# A minibinder for bacterial 3-alpha-hydroxysteroid dehydrogenase

A tryptophan projects from a helix of the target, bacterial 3-alpha-hydroxysteroid dehydrogenase, beside a set of largely hydrophobic strands. The starting minibinder, 84 residues long, lays a strand past it and rests a helix on the nonpolar surface nearby.

Target sequence: MGLAQVRRFTSEGARVLIANRSGVQGATLVKEIGDAAAFVELDVRCEEGWANVVSQAERHFDGPIHALVNNAGILVEEGIEQTSLETYRFLVDVMQVGAFLGMKAVIPSMKSAGGGSIITVSSTAGIVGYPGFFAYTATKWAVRGMTKAAALDLAPSNIRVNSIHPGDTETPMIEGRGYNADHVPLKRFARPEEIASLALFLVSDESAYITGAEHVIDGGFTAQ

Starting binder: SSSTLTFTDKNGNEVTIKANAIFSWPLSDGGKGDDSAENAWAIFAIVMLLARFNSKEAAKKVVKFFYPNLTDEEVERYVERLLS

Modelled complex:
Amino acid sequence: MGLAQVRRFTSEGARVLIANRSGVQGATLVKEIGDAAAFVELDVRCEEGWANVVSQAERHFDGPIHALVNNAGILVEEGIEQTSLETYRFLVDVMQVGAFLGMKAVIPSMKSAGGGSIITVSSTAGIVGYPGFFAYTATKWAVRGMTKAAALDLAPSNIRVNSIHPGDTETPMIEGRGYNADHVPLKRFARPEEIASLALFLVSDESAYITGAEHVIDGGFTAQ
Amino acid sequence: SSSTLTFTDKNGNEVTIKANAIFSWPLSDGGKGDDSAENAWAIFAIVMLLARFNSKEAAKKVVKFFYPNLTDEEVERYVERLLS
Repeated sequence: MGLAQVRRFTSEGARVLIANRSGVQGATLVKEIGDAAAFVELDVRCEEGWANVVSQAERHFDGPIHALVNNAGILVEEGIEQTSLETYRFLVDVMQVGAFLGMKAVIPSMKSAGGGSIITVSSTAGIVGYPGFFAYTATKWAVRGMTKAAALDLAPSNIRVNSIHPGDTETPMIEGRGYNADHVPLKRFARPEEIASLALFLVSDESAYITGAEHVIDGGFTAQ
Repeated sequence: SSSTLTFTDKNGNEVTIKANAIFSWPLSDGGKGDDSAENAWAIFAIVMLLARFNSKEAAKKVVKFFYPNLTDEEVERYVERLLS
């Protein structure tokens, strides 16, 4: 049984809202997991959609929003010569505008809570460049700058804003399957729970003095 | 109501998390066997919160939702890993 199970019984429980485009599949999940999580269909480019997400989240939580994990990742492998204006604008709209709209939407709720934590998801491609990832790299760098600006604007409200920059990370589909990690100083990909633990630390009060910073977790890749 | 949660980390320290969290994805492809590193850890953050503070069964259903090709044994293994 252990101490972890005792603490579970003394807690109100985590409440999570998942916001993405897959509304029909999300409704099925909600029926199966009850009050632990909610699912709301969202196009991150839609400002009214974000307002609905905030409203549904406050209803589901029966309280204010404390954290936003703002995942701005769409991987498009195209070099500068192959990148159409349409593709470039699409990534800007999803990854930059979408991230902005999410940050802005949660501010009133986080203020009513006396603070909050916003995590913006970048990449090692937000720290260094990669050939063949032109628009993707541009947006991952932009999110890093947005993080710093938002952190400074929101510090008076006790709302922290940090970016995380994962390197290559295992997925359940590749774990244990002999992938090549020679480019990583620690000679393996990160496990997804290693990145998740950093994100949870940045949500927690243990990181109360941390805002506006890049949190690189890449096995040493970008230290070279 | 309070949504502050406390758990013991791997070093024996108590950690408090404010647990009312939104996880957003930019597009609708977050519901199927996505092998993108950018999505896997966010899914595992959700699973960690649910497994530690709500329900192991809810955590398993979230893993199965995002990785429908995993067997029930594989799903169990992932959730148990986050509890240890």

All structures and effects described here come from computation, with no experimental measurement. Substitutions are always in the binder, and each candidate is compared with the template, the best design so far.

## The central strand and its surroundings

The first candidate, Glu14Lys/Ser24Ala/Trp25Tyr, is computed to be neutral. In the central strand, Ala24 gives up serine's hydrogen bond to target Asn70 but still touches target Trp50 and keeps its backbone bonds. Tyr25 stays against target Ile18, so the smaller ring appears tolerable. The starting design remains the template.

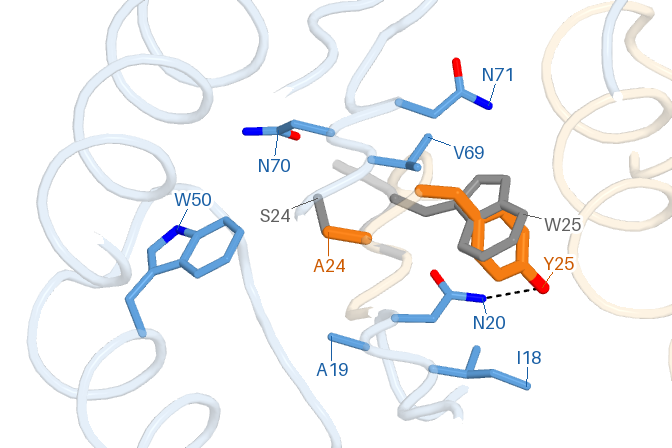
Ser24Ala and Trp25Tyr near target Ile18, Trp50 and Asn70, with old side chains gray, new ones orange and target residues blue. Here and below, any dashes link polar atoms that lie close in one sampled model; the text counts only contacts that most of the models share.

Leu27Gln/Ala40Val/Ala45Ile likewise makes no appreciable computed difference. The polar Gln27, in the loop after the strand, leaves target Ile74 and Phe90 for Asn20 and Arg21. In the binder's first helix, Val40 and Ile45 add contacts with target Pro192 and Ala199, respectively, perhaps offsetting the lost hydrophobic packing.

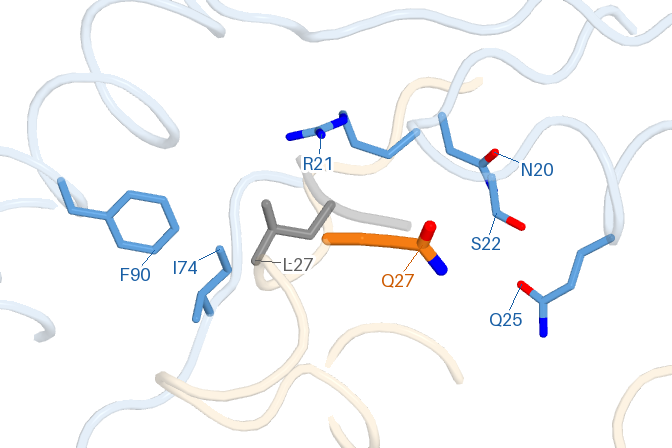
Leu27Gln with target Asn20, Arg21, Ile74 and Phe90.

For Glu14Pro/Lys18Met/Leu27Ile, the computed effect is again neutral. Met18 lies against target His66 as lysine did, suggesting that this contact needs no charge. The binder shifts, and Ile27 only grazes target Arg21, so leucine's original packing seems dispensable.

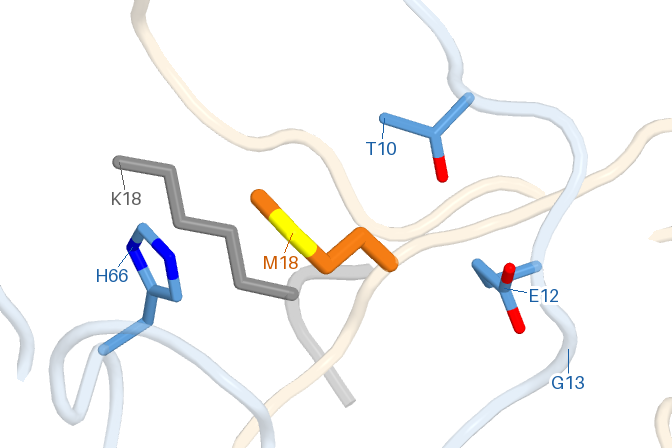
Lys18Met near target His66, with the old binder overlaid on the new pose.

Phe23Arg/Glu38Lys/Phe65Asn is computed to be strongly unfavorable, and no reliable pose emerges. In the template, Phe23 lies on target Val16 and Val69, Glu38 hydrogen-bonds to target Asn71 and Tyr136, and Phe65 meets target Gln25 and Leu29. A charge between valines is a plausible liability, but the charge reversal at 38 or the lost ring at 65 could also matter.

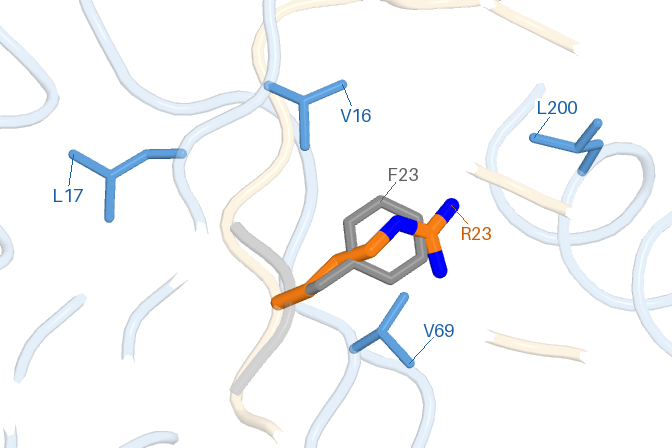
Phe23Arg among target Val16, Leu17, Val69 and Leu200.

## Where the strand meets the first helix

Ala21Met/Ser24Ala/Phe44Met is computed to be favorable and becomes the template. Just before the central strand, Met21 retains alanine's backbone bonds to target Arg15 and Leu17 while reaching target Ala67, Leu200 and Val203. Ala24 again loses the bond to target Asn70, and Met44 keeps target Pro192 but releases Pro172. The added nonpolar packing at 21 is a likely contributor, although no variant isolates it.

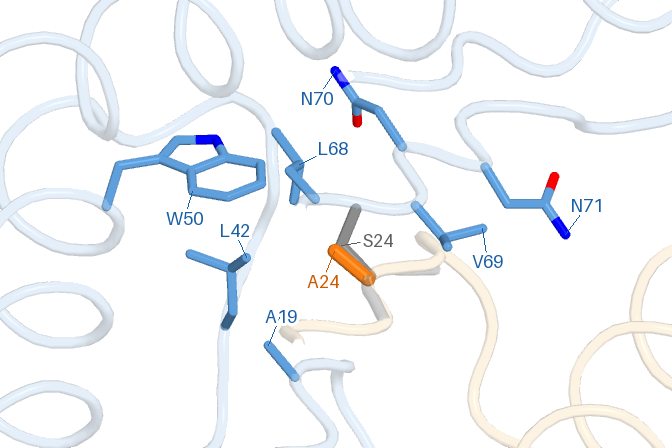
Ser24Ala beside target Trp50, Val69, Asn70 and Asn71.

With Phe23Met/Phe53Leu/Leu82Ser, the computed outcome is essentially unchanged, and the template stands. Met23 preserves the backbone pairing and the contact with target Val69, though it loses Val16. Leu53 still touches target Ala14, while Ser82 leaves target Glu193. A flexible hydrophobic chain apparently suffices at 23 in this pose.

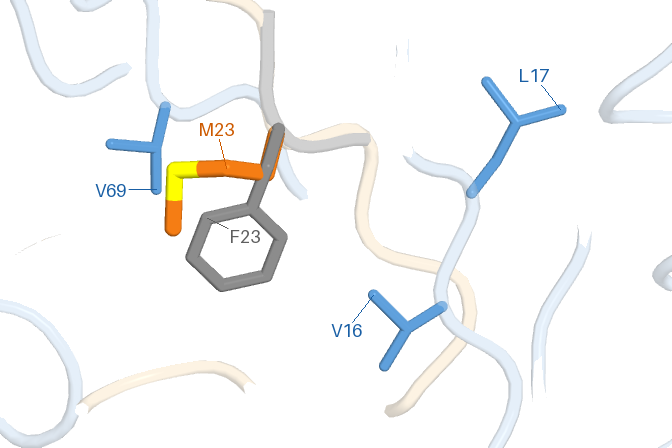
Phe23Met with target Val16, Leu17 and Val69.

The substitutions Glu14Asp/Phe23Tyr/Lys32Ser are computed to be unfavorable. Positions 14 and 32 make little or no contact before or after. Tyr23 trades target Val16 for Asn71, while binder Met21 loses target Leu200 and binder Trp41 loses target Val69. The added hydroxyl may disturb this nonpolar cluster.

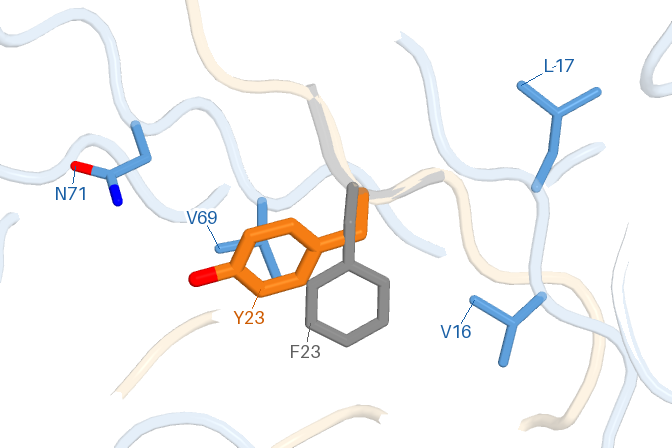
Phe23Tyr with target Val16, Val69 and Asn71.

Met21Ala/Ala24Leu/Phe53Leu also proves unfavorable in the computation. The pose shifts, and both 21 and 24 lose their backbone hydrogen bonds. Since alanine at 21 formed those bonds in the starting design, and Leu53 appeared in a neutral candidate, a reasonable inference is that Leu24 is too bulky beside target Trp50. The packing of Met21 is lost as well.

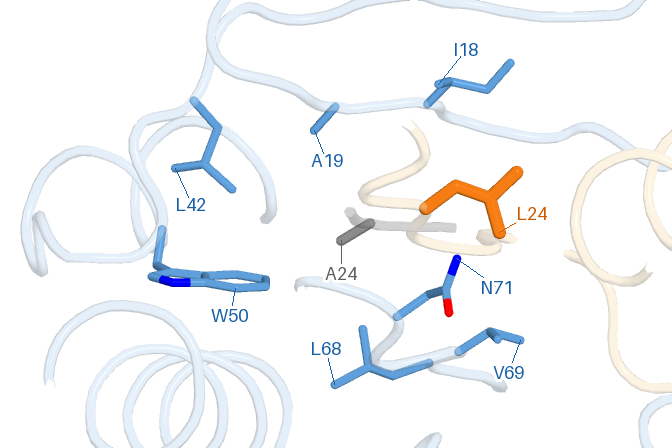
Ala24Leu near target Leu42, Trp50 and Val69.

Glu14Leu/Trp41Phe/Phe53Tyr yields an unfavorable computed result. From the first helix, Trp41 spans target Val69, Val121, Ile164, Pro192, Ile195 and Ala199, whereas Phe41 reaches only Val121 and Ile195. The smaller ring probably underfills this hollow, though Leu14 also picks up target Ala4 and Tyr53 loses target Gly13.

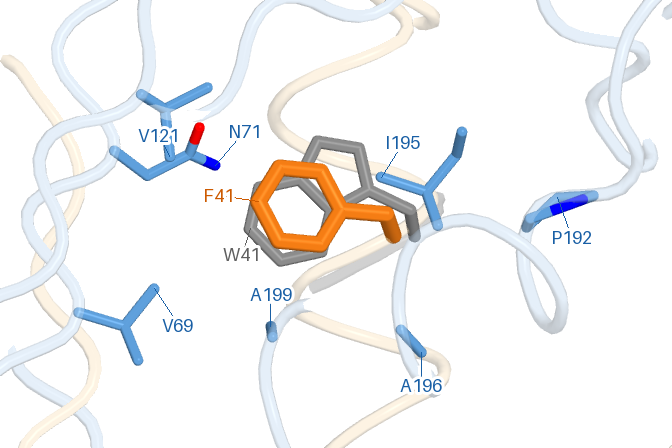
Trp41Phe among target Val69, Val121, Pro192, Ile195 and Ala199.

Met21Gln/Glu38Asp/Leu49Val is computed to be markedly unfavorable. Polar Gln21 loses methionine's packing and the backbone bond to target Arg15. The shorter Asp38 no longer forms the template's salt bridge with target Lys140 or its bond to Asn71, and Val49 loses target Ala14. Each substitution removes contacts, so the cost cannot be assigned to one.

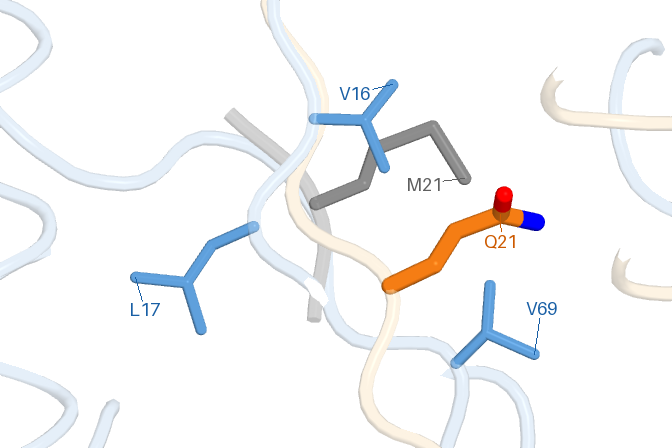
Met21Gln near target Val16, Leu17 and Val69, with the old binder overlaid on the new pose.

## The strands and adjoining loops

Trp25Tyr/Pro26Val/Thr71Ser is computed to be strongly favorable and is adopted as the template. The central strand slides along the target by two residues. Tyr25 leaves target Ile18 for Val69 and takes over the backbone bonds to target Leu17 and Ala19 formerly made by Phe23. Where proline touched target Val44, Ala72, Ile74 and Val94, Val26 sits against Leu42, Trp50 and Asn70 and pairs with the Val69 and Asn71 backbone.

Valine suits a strand and supplies the backbone NH that proline lacks, which plausibly permits this new register. Tyr25 did not produce it in the first candidate, and position 71 makes no steady contact, but the substitutions may still act together.

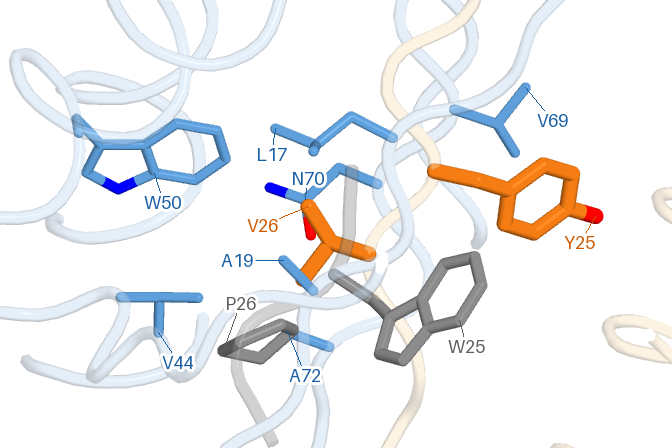
Pro26Val and Trp25Tyr near target Leu17, Ala19, Trp50 and Val69, with the old binder overlaid on the new pose.

For Leu5Tyr/Thr16Ile/Ala58Phe, the computed effect is strongly unfavorable. Thr16, in the binder's second strand, hydrogen-bonds to target Asp205 and Glu206; isoleucine has no hydroxyl and merely rests against Asp205. Tyr5 gains target Phe9 and Phe58 gains target Ile33, but the binder shifts and contacts of the earlier pose return. The new packing seems not to compensate for the lost polar anchor.

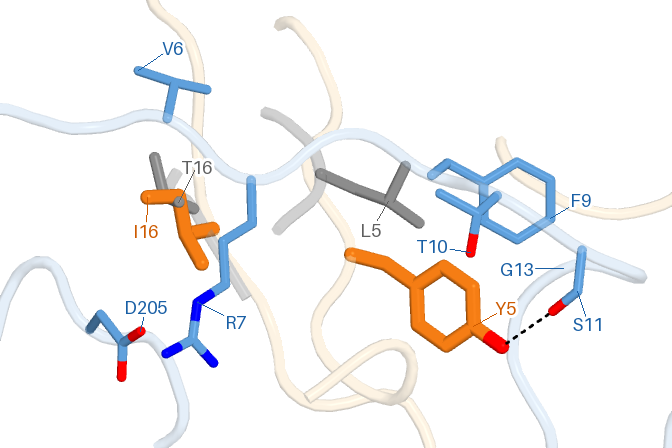
Thr16Ile and Leu5Tyr with target Phe9, Gly13 and Asp205.

Phe23Gln/Asp29Tyr/Ser36Tyr is computed to be very unfavorable too. In the template, Phe23 lies against target Val16, Ala67 and Val203, contacts that polar glutamine abandons as the pose shifts. Tyr29 loses aspartate's salt bridge with target Arg21, and position 36 still only brushes target Thr171. Both the hydrophobic and the charged loss may contribute.

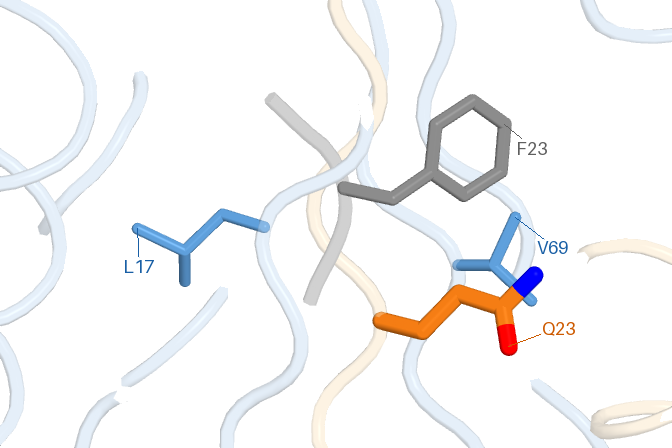
Phe23Gln near target Leu17 and Val69, with the old binder overlaid on the new pose.

Thr16Asn/Phe23Met/Val26Ile carries a large unfavorable computed effect. Asn16 keeps target Asp205 but loses the bonds to Glu206. Met23 pairs with target Leu17 and Ala19, while Ile26 leaves target Trp50 for Val44 and Ala72, both signs of the earlier register. Methionine was tolerated at 23 in that register, so it may suit the newer site less well, or isoleucine may crowd the tryptophan.

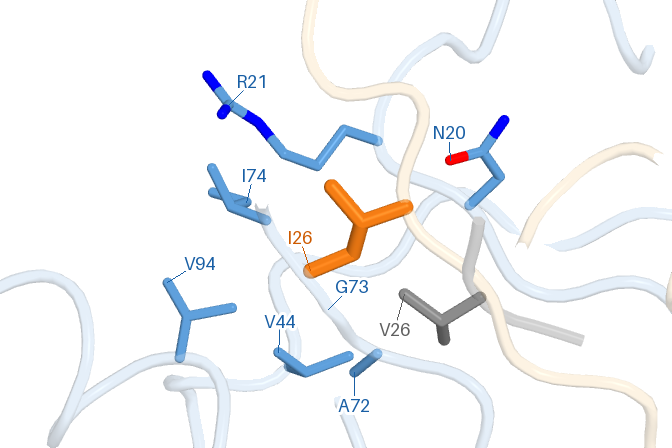
Val26Ile near target Val44, Ala72 and Ile74, with the old binder overlaid on the new pose.

Leu27Phe/Glu38Tyr/Asn54Phe is computed to be strongly unfavorable. Phe27 keeps target Asn20 but loses leucine's contact with Ile18 and its backbone bond to Ala19. Tyr38 loses the bond to target Asn71, and Phe54 exchanges a hydrogen bond to the target Ala14 backbone for packing on Asp35 and Ala36. The pose shifts, suggesting that these rings fit poorly where the template makes directional bonds.

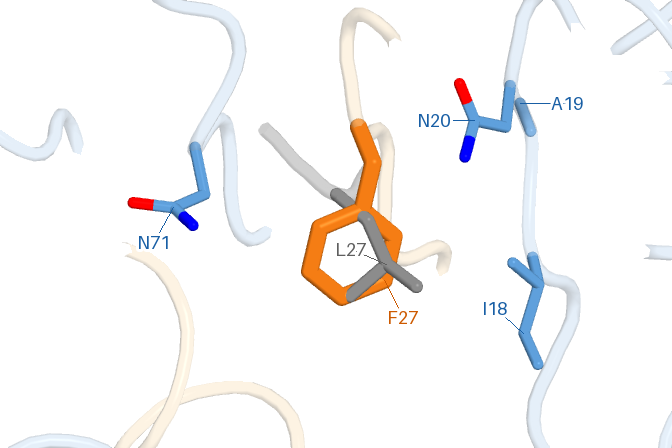
Leu27Phe with target Ile18, Ala19 and Asn20.

## The interface as a whole

The best design carries Ala21Met/Ser24Ala/Trp25Tyr/Pro26Val/Phe44Met/Thr71Ser. It is computed to be far more favorable than the start, with a confidently predicted interface.

Final binder: SSSTLTFTDKNGNEVTIKANMIFAYVLSDGGKGDDSAENAWAIMAIVMLLARFNSKEAAKKVVKFFYPNLSDEEVERYVERLLS

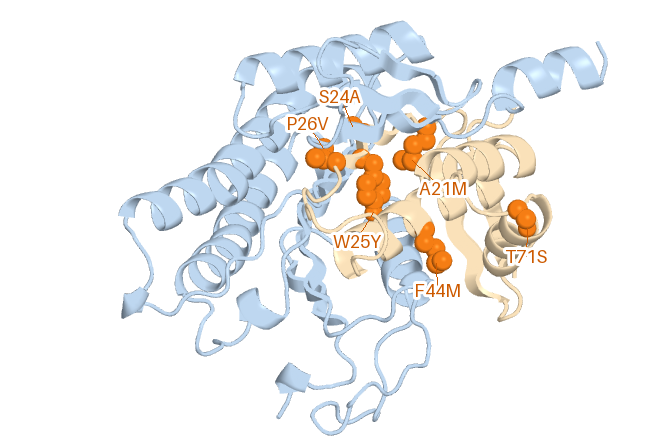
The final complex, with the target pale blue, the binder pale orange and the side chains that differ from the start as orange spheres.

The predictions favor a binder strand that pairs with the target backbone on both sides, along Arg15 to Ala19 and Ala67 to Asn71. Its side chains are best kept nonpolar and well sized: methionine at 21 toward target Val203, phenylalanine at 23 against target Val16, alanine at 24, tyrosine at 25 on target Val69, valine at 26 against target Trp50, and leucine at 27 on target Ile18. In the helix, they favor the large ring of Trp41 against target Val121, Ile164, Pro192 and Ile195.

Around this core, the favored design retains polar anchors: binder Thr16 to target Asp205 and Glu206, Asp29 to target Arg21, Glu38 to target Asn71, and Asn54 to the target Ala14 backbone. The predictions argue against polar side chains at 21 or 23, proline at 26, extra bulk beside target Trp50, a smaller ring at 41, and trading those anchors for hydrophobic groups. Because the substitutions came in combination, each preference remains an inference.